Recognition of a YdhG-like domain by a nanobody

The target is a YdhG-like domain-containing protein from Pseudoxanthomonas: MVARGASAAGSGDDVAAFMANCTHPLLAVIEALRVQLKALDPTVGEAIKWNAPSFHTREHFATLHLRDPSVVQLILHRGAKARADALHVDDPESLLTWLGPERATLKFVTLAELQARQLALNAVLRQWIAQV

The starting binder is a nanobody of 117 residues: QVQLQESGGGLVEAGGSLRLSCLGSGLPSNIYQVGWFRQAPGKEREFVASILSIGDITNYADSVKGRFTISRDNAKNTVYLQMSSLKPEDTAVYYCAGVLNSGRIVWGQGTQVTVSS

A model of the two together, with the target as the first chain:
């Protein structure tokens, strides 16, 4: 057992507590997204940041935004440090709404919608984490 | 270059079974995810099932849960879709698609499945 893994284990407990108290009506979509993000790569961890589940490798790159009960929003970003290299993502299905050069958002309303787009989503996410 | 080729389509009676294969060059070392989609005449393409290389995590559309099983044989570079309890509404062209580790998507050309009543 890694001693510093206590923060990751504590993060796991914090996420579990968040989900246990989560009243968002689109819980099935939230859970499906969490499963998909955690399965993206073995180095992906989950913690609570900005009052929501957030996913990281070395840096946080995807954070749920759950204030609007009618939609599950995922915000993609490049962590806290400014990067010198430009972010480039091929997105032929136009899943991303760009908020800035290193920030984009996606929205899902139904589980069927998420399932229909899951390959395109994973294609975007695979490119994104390679550049975080 | 990764290429995907479906096989195993055909005509089958309602209640019957069929196994589709998605053969890929570059699977499994270059592929993160394989999914099956289908498109009936006059309808939009819809998701059927997917399998991730990490942990063999599977997903199914509600319309096929309990009837279809997706699986992977790494030795043969093949992903299977086992279809059971087939219904006329399962009639469609079935496509496999793969998400490469790079994030590129590759599509097969499709195989026809026809379920007679």
């Amino acid at each position: 057992m890694v001693a510093r893994g206590a923060s990751a284990a504590g993060s796991g407990d914090d996420v579990a507590a968040f989900m246990a108290n989560c009243t968002h009506p689109l819980l099935a979509v939230i859970e499906a997204l969490r499963v998909q993000l955690k399965a993206l790569d073995p180095t992906v961890g989950e913690a609570i940041k900005w009052n929501a589940p957030s996913f990281h490798t070395r840096e946080h790159f995807a954070t749920l935004h759950l204030r609007d009960p009618s939609v599950v929003q995922l915000i993609l970003h490049r962590g806290a440090k400014a990067r010198a290299d430009a972010l480039h993502v091929d997105d032929p299905e136009s899943l991303l709404t760009w908020l800035g050069p290193e920030r984009a958002t996606l929205k899902f309303v139904t589980l069927a919608e998420l399932q229909a787009r899951q390959l395109a989503l994973n294609a975007v996410l695979r490119q994104w984490i390679a550049q975080v | 270059q990764v290429q995907l080729q479906e096989s195993g389509g055909g005509l089958v009676e309602a209640g019957g079974s069929l196994r589709l294969s998605c053969l890929g060059s570059g699977l499994p070392s270059n592929i993160y995810q394989v999914g099956w989609f289908r498109q009936a005449p006059g309808k939009e393409r819809e998701f059927v099932a997917s399998i991730l290389s990490i942990g063999d995590i599977t997903n199914y559309a509600d319309s096929v849960k309990g009837r279809f099983t997706i699986s992977r044989d790494n030795a043969k570079n093949t992903v299977y879709l086992q279809m059971s309890s087939l219904k006329p509404e399962d009639t469609a062209v079935y496509y496999c698609a793969g998400v490469l580790n790079s994030g590129r998507i590759v599509w097969g050309q499709g195989t026809q499945v026809t379920v007679s009543s």

The site is mostly helical. One stretch of the target presents the nonpolar L119, A120 and A123 among the polar Q115, A116's neighbour Q118, N122, R126 and Q127. Beside it lie A39, L40 and the loop residue P42. Residues are numbered sequentially along each chain, without an antibody numbering scheme.

All structures and binding effects here are inferred by computation, not observed. Each round mutates the best design so far, called the reference, and is compared with it.

Round 1. Against the reference, the L52I variant wins on predicted affinity. In CDR2, L52 only grazes target A39, while I52 grazes A39 and N122. The contacts hardly explain the gain, though the β-branched side chain may seat the loop better. L52I is carried forward.

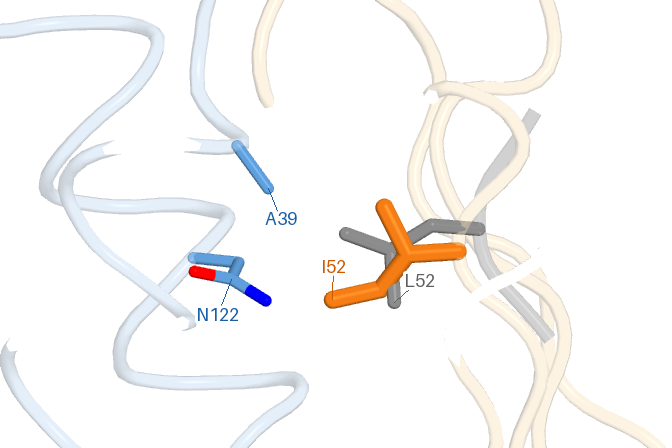
L52I near target A39 and N122, with the old side chain gray, the new one orange and target residues blue. Only one of the repeated predictions is pictured each time, with dashes for its possible hydrogen bonds; a bond that most other predictions lack is treated as absent in the text.

Round 2. What A97F and I105V do together is sharply reduce predicted binding. In the CDR3 of the reference, A97 just reaches target L119, and I105 rests on target A120 and A123. The variant has no reliable docked model. Phenylalanine may crowd the interface, or valine may cover it less well, and this round cannot separate the two.

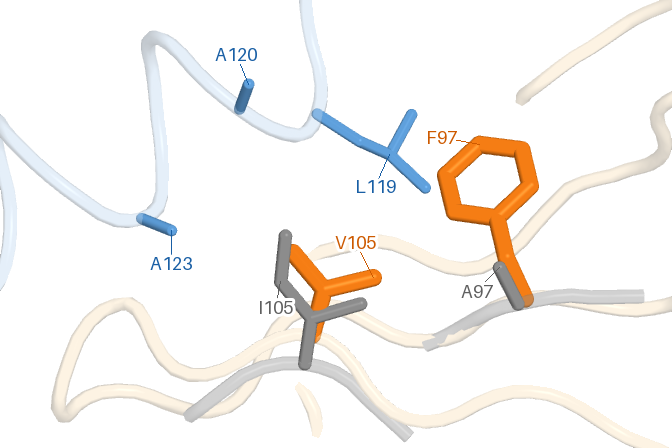
A97F and I105V overlaid on the reference pose, with target L119, A120 and A123.

Round 3. With A97T and S102P in place, predicted binding is much weaker than for the reference. Both CDR3 residues start with marginal contacts, A97 to target L119 and S102 to target Q127, and the variant cannot be placed with confidence. Threonine adds a polar branch near a leucine and proline restricts the loop backbone, so either could be responsible.

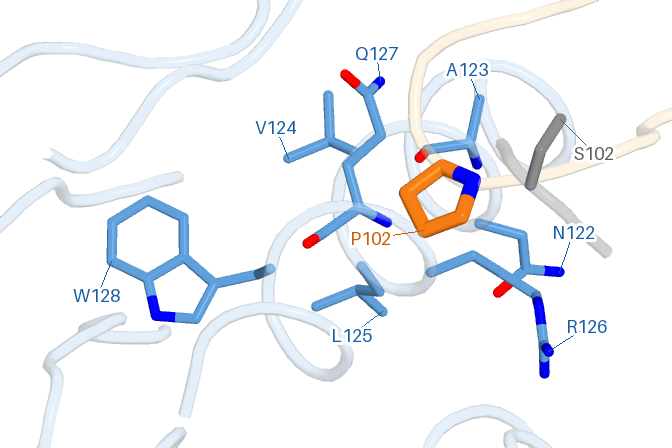
S102P overlaid on the reference pose, beside target N122 through W128.

Round 4. Computation places S50N with N101Y level with the reference. In CDR2, asparagine keeps the hydrogen bond that S50 makes to target Q118. In CDR3, Y101 retains the backbone hydrogen bond to target R126 and adds packing against it. Nearby, binder Q33 shifts its packing from target L119 to N122. The polar links survive, but the added contact brings no net advantage, and the pair is not kept.

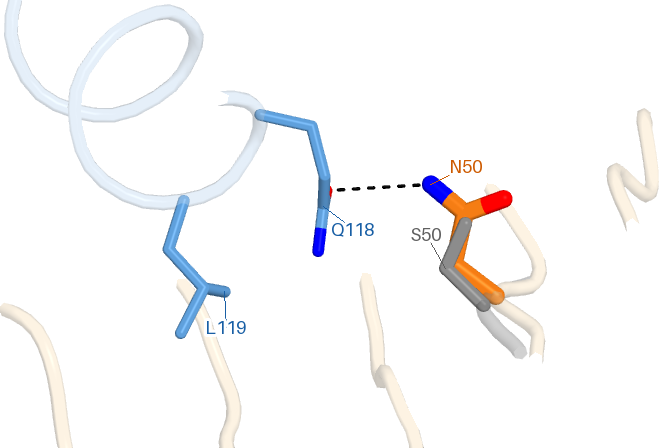
S50N with target Q118 and L119.

Round 5. The Q33Y variant is predicted to bind far less avidly than the reference. In CDR1, Q33 hydrogen-bonds to target Q118 and N122 while lying against L119. Tyrosine keeps only the L119 contact, the nanobody shifts, and its framework residue F47 leaves target Q118. A flexible amide that can both donate and accept hydrogen bonds appears to suit this spot much better than a bulky ring.

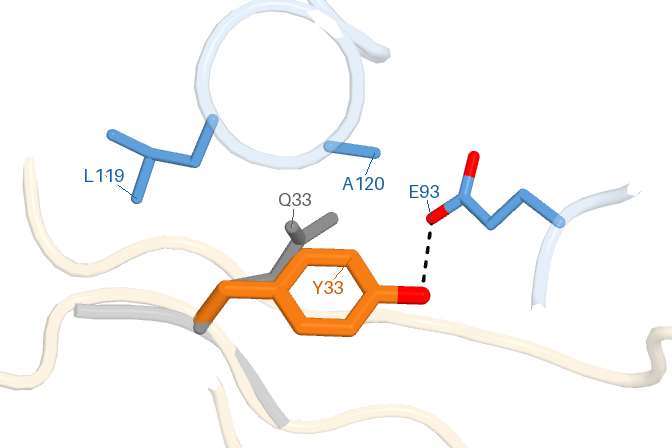
Q33Y with target E93, L119 and A120, the earlier binder overlaid on the new pose.

Round 6. Against the reference, the S50R variant loses heavily on predicted affinity. The serine's hydrogen bond to target Q118 gives way to a complex too uncertain to interpret. Since asparagine is tolerated here in round 4, the likely difficulty is the length or charge of arginine.

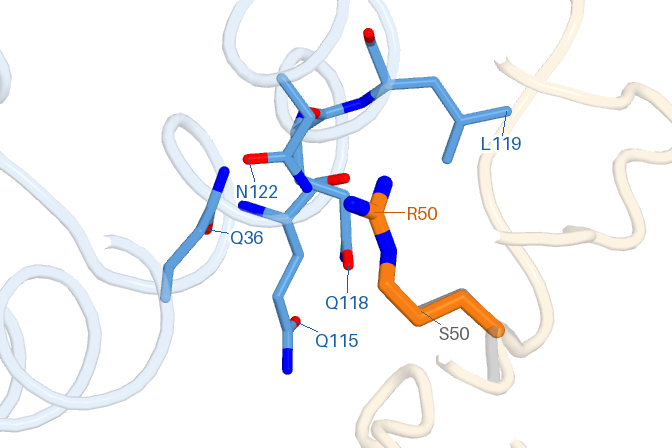
S50R overlaid on the reference pose, with target Q115, Q118, L119 and N122.

Round 7. The combined effect of Q33T and S50Y is a large drop in computed binding. T33 still touches target L119 and Y50 lies against target Q115 and Q118, but the hydrogen bonding from these positions disappears. Binder Y32 also loses its bond to the backbone of target A39 and its packing on L40 and N122. The blame cannot be divided, but packing seems a poor substitute for polar pairing around the target's amides.

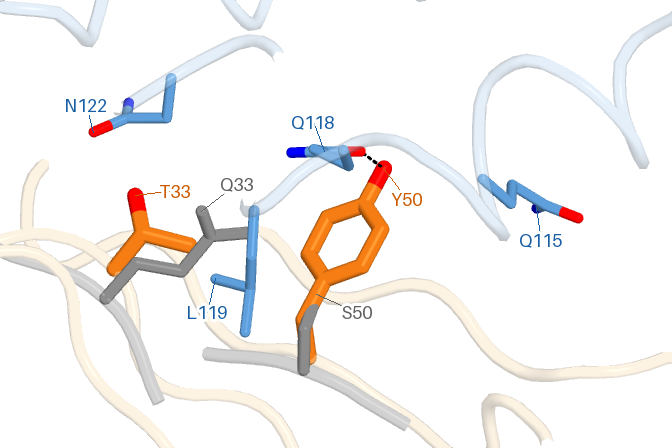
Q33T and S50Y with target Q115, Q118, L119 and N122.

Round 8. With V99L and G103N in place, predicted binding is stronger than for the reference. In CDR3, leucine preserves the valine's contacts with target L119 and A123 and extends to N122. Where G103 only brushes target A123, R126 and Q127, asparagine packs against them and hydrogen-bonds to R126. Binder I105 gives up target A123. Fuller coverage of the helix plausibly accounts for the gain, though neither mutation can be credited alone. Both are carried forward.

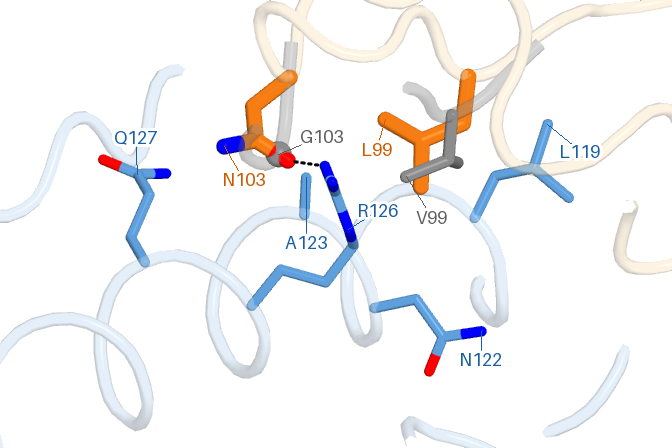
V99L and G103N with target L119, N122, A123, R126 and Q127.

Round 9. The calculation puts I57Y with I105K far below the reference. I57 in CDR2 sits on target A39, and I105 in CDR3 now covers target L119 and A120. No dependable pose emerges for the variant. A charge on that nonpolar patch is a plausible cause, but so is the larger ring at binder position 57.

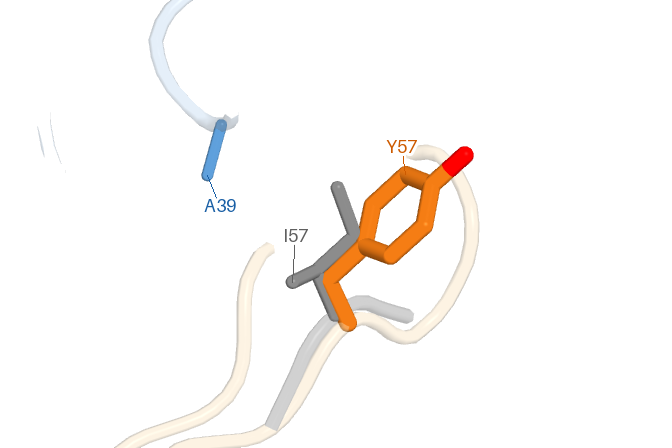
I57Y overlaid on the reference pose, with target A39.

Round 10. The N103F variant is expected to bind about as well as the reference. Phenylalanine packs against target R126 and Q127, but lacks the asparagine's A123 contact and hydrogen bond to R126. Backbone-mediated bonds from binder Y32 and N101 also lapse, while binder N59 gains a hydrogen bond to target Q118. The asparagine's hydrogen bond thus seems replaceable, but N103 stays.

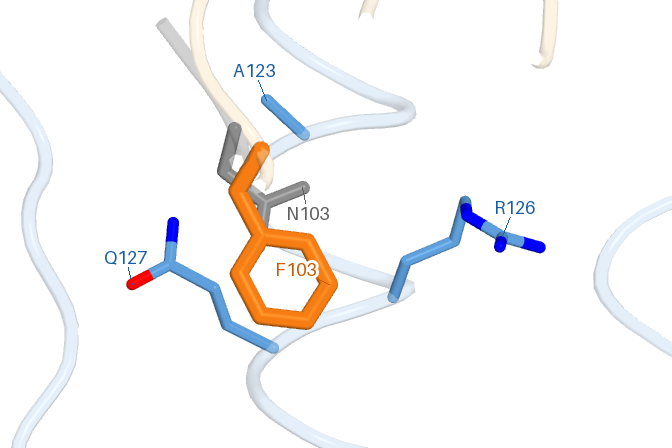
N103F with target A123, R126 and Q127.

Round 11. Against the reference, the A97G variant ties on predicted affinity. Glycine, like alanine, only skims target L119, and binder W107 now packs against that leucine. The alanine's methyl group apparently contributes little that a neighbour cannot supply. A97 is retained.

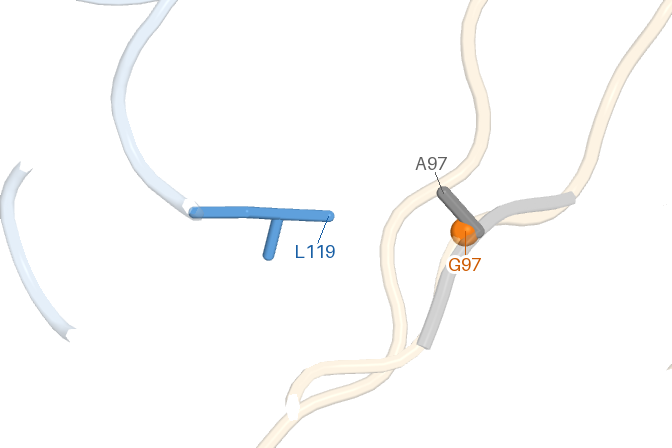
A97G with target L119.

Round 12. What Y32F does is leave predicted binding essentially as it was. In the reference, this CDR1 tyrosine hydrogen-bonds to the backbone of target L40 and packs on N122 and R126. Phenylalanine loses the bond but lies against L40, N122 and R126. Elsewhere, binder N59 gains a hydrogen bond to target Q118, and binder N103 stops packing on R126. The hydroxyl looks dispensable, though the reference keeps it.

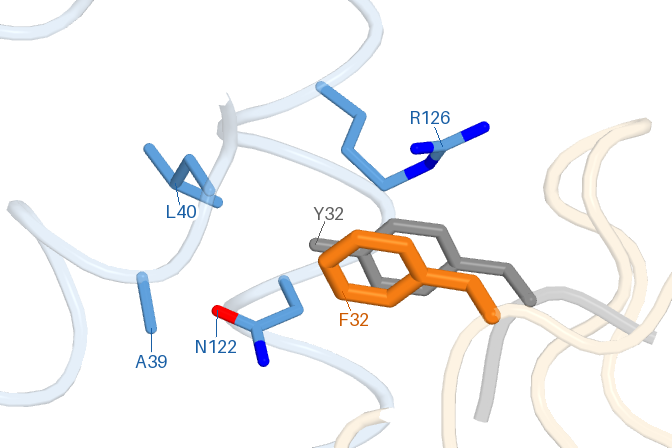
Y32F with target A39, L40, N122 and R126.

Round 13. With I57L in place, modelled binding is about the same as for the reference. Either isomer rests on target A39, which suggests that this small nonpolar contact is indifferent to where the side chain branches. I57 remains.

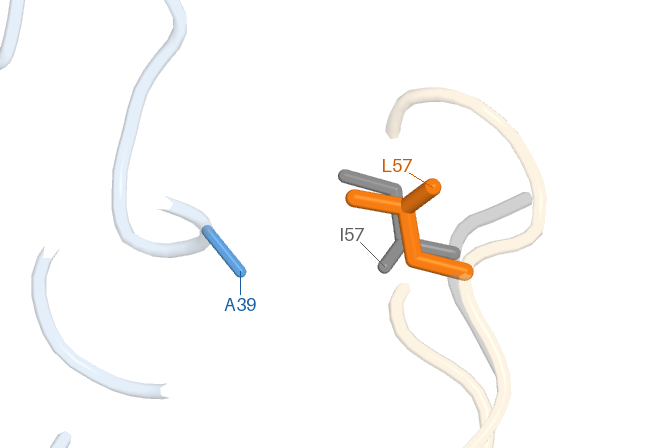
I57L with target A39.

Round 14. Computation ranks A97L far below the reference. The light touch of A97 on target L119 is replaced by no credible pose at all. With glycine tolerated, the simplest inference is that position 97 has little spare room. Crowding here could also explain rounds 2 and 3, although their partner mutations are not cleared.

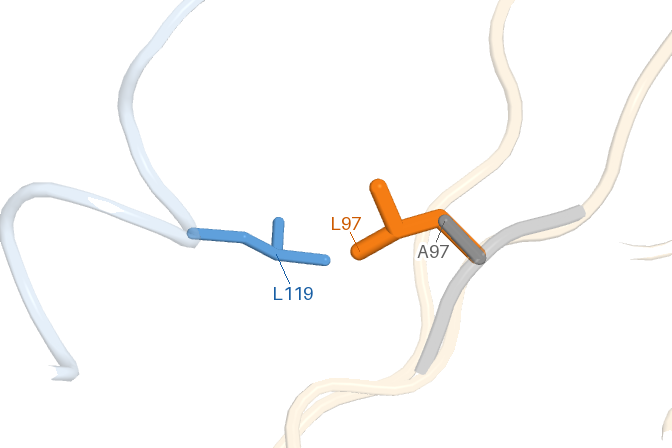
A97L overlaid on the reference pose, with target L119.

Round 15. The Y32S variant is predicted to bind less avidly than the reference. Serine hydrogen-bonds to target R126, as does the backbone of binder L100. However, the tyrosine's bond to target L40 and its packing on N122 and R126 are gone, and framework F37 loses target L119. Set beside Y32F, this points to the ring as the useful part of the tyrosine.

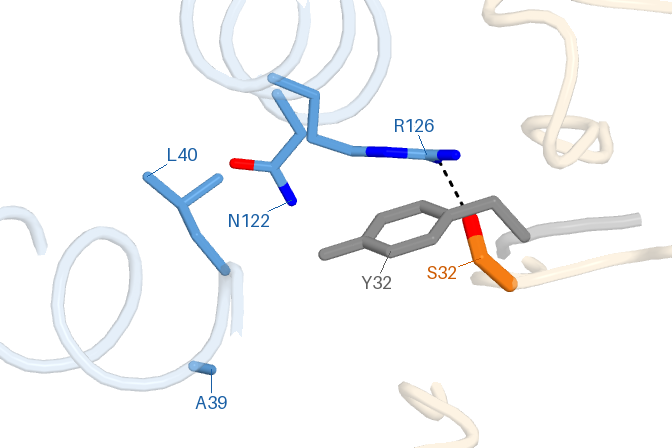
Y32S with target A39, L40, N122 and R126.

Round 16. Against the reference, the Y32D variant loses on predicted affinity. Aspartate forms a salt bridge with target R126 in place of the tyrosine's packing and its bond to target L40. Binder F37 again leaves target L119, binder N101 loses its backbone bond to R126, and binder N103 parts from Q127. Charge pairing apparently does not repay the loss of the ring.

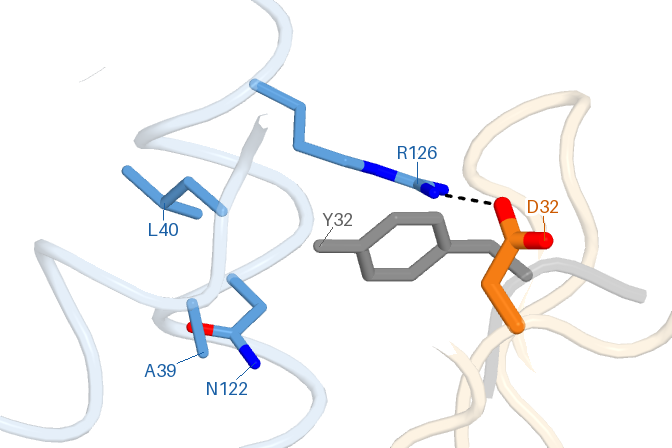
Y32D with target A39, L40, N122 and R126.

The best design is that of round 8, which carries L52I, V99L and G103N and is predicted to bind far better than the starting nanobody: QVQLQESGGGLVEAGGSLRLSCLGSGLPSNIYQVGWFRQAPGKEREFVASIISIGDITNYADSVKGRFTISRDNAKNTVYLQMSSLKPEDTAVYYCAGLLNSNRIVWGQGTQVTVSS

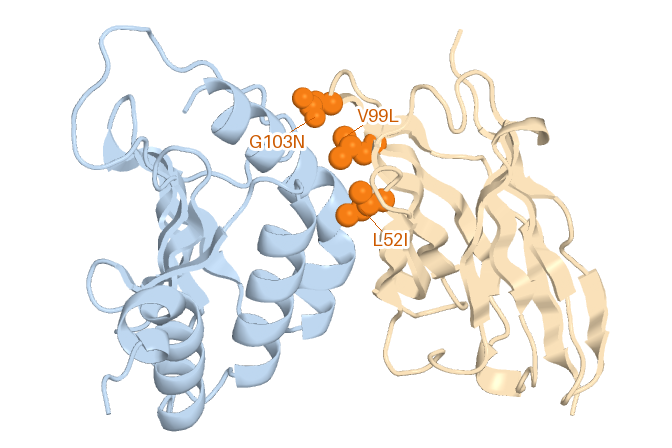
The final complex, with the target pale blue, the binder pale orange and the side chains that differ from the start as orange spheres.

For this target, the predictions favor a binder that covers the nonpolar helix surface and pairs with the amides beside it. Binder F37, L99 and I105 surround target L119, with L99 reaching A123, while framework F47 lies on target Q115 and Q118. Glutamine at binder position 33 and a small polar residue at 50, serine or asparagine, provide hydrogen bonds to target Q118, and Q33 also engages N122.

Around target R126, the models prefer an aromatic ring at binder position 32, with or without a hydroxyl, and accept asparagine or phenylalanine at 103. Near target A39, they favor isoleucine at binder position 52 and take isoleucine or leucine at 57. Position 97 is best kept to alanine or glycine.

The changes to avoid, on these predictions, are bulk at binder positions 33, 50 and 97, and trading the ring at 32 for a small polar or acidic group. Proline at 102, tyrosine at 57, and valine or lysine at 105 remain suspect, but are tested only alongside other mutations.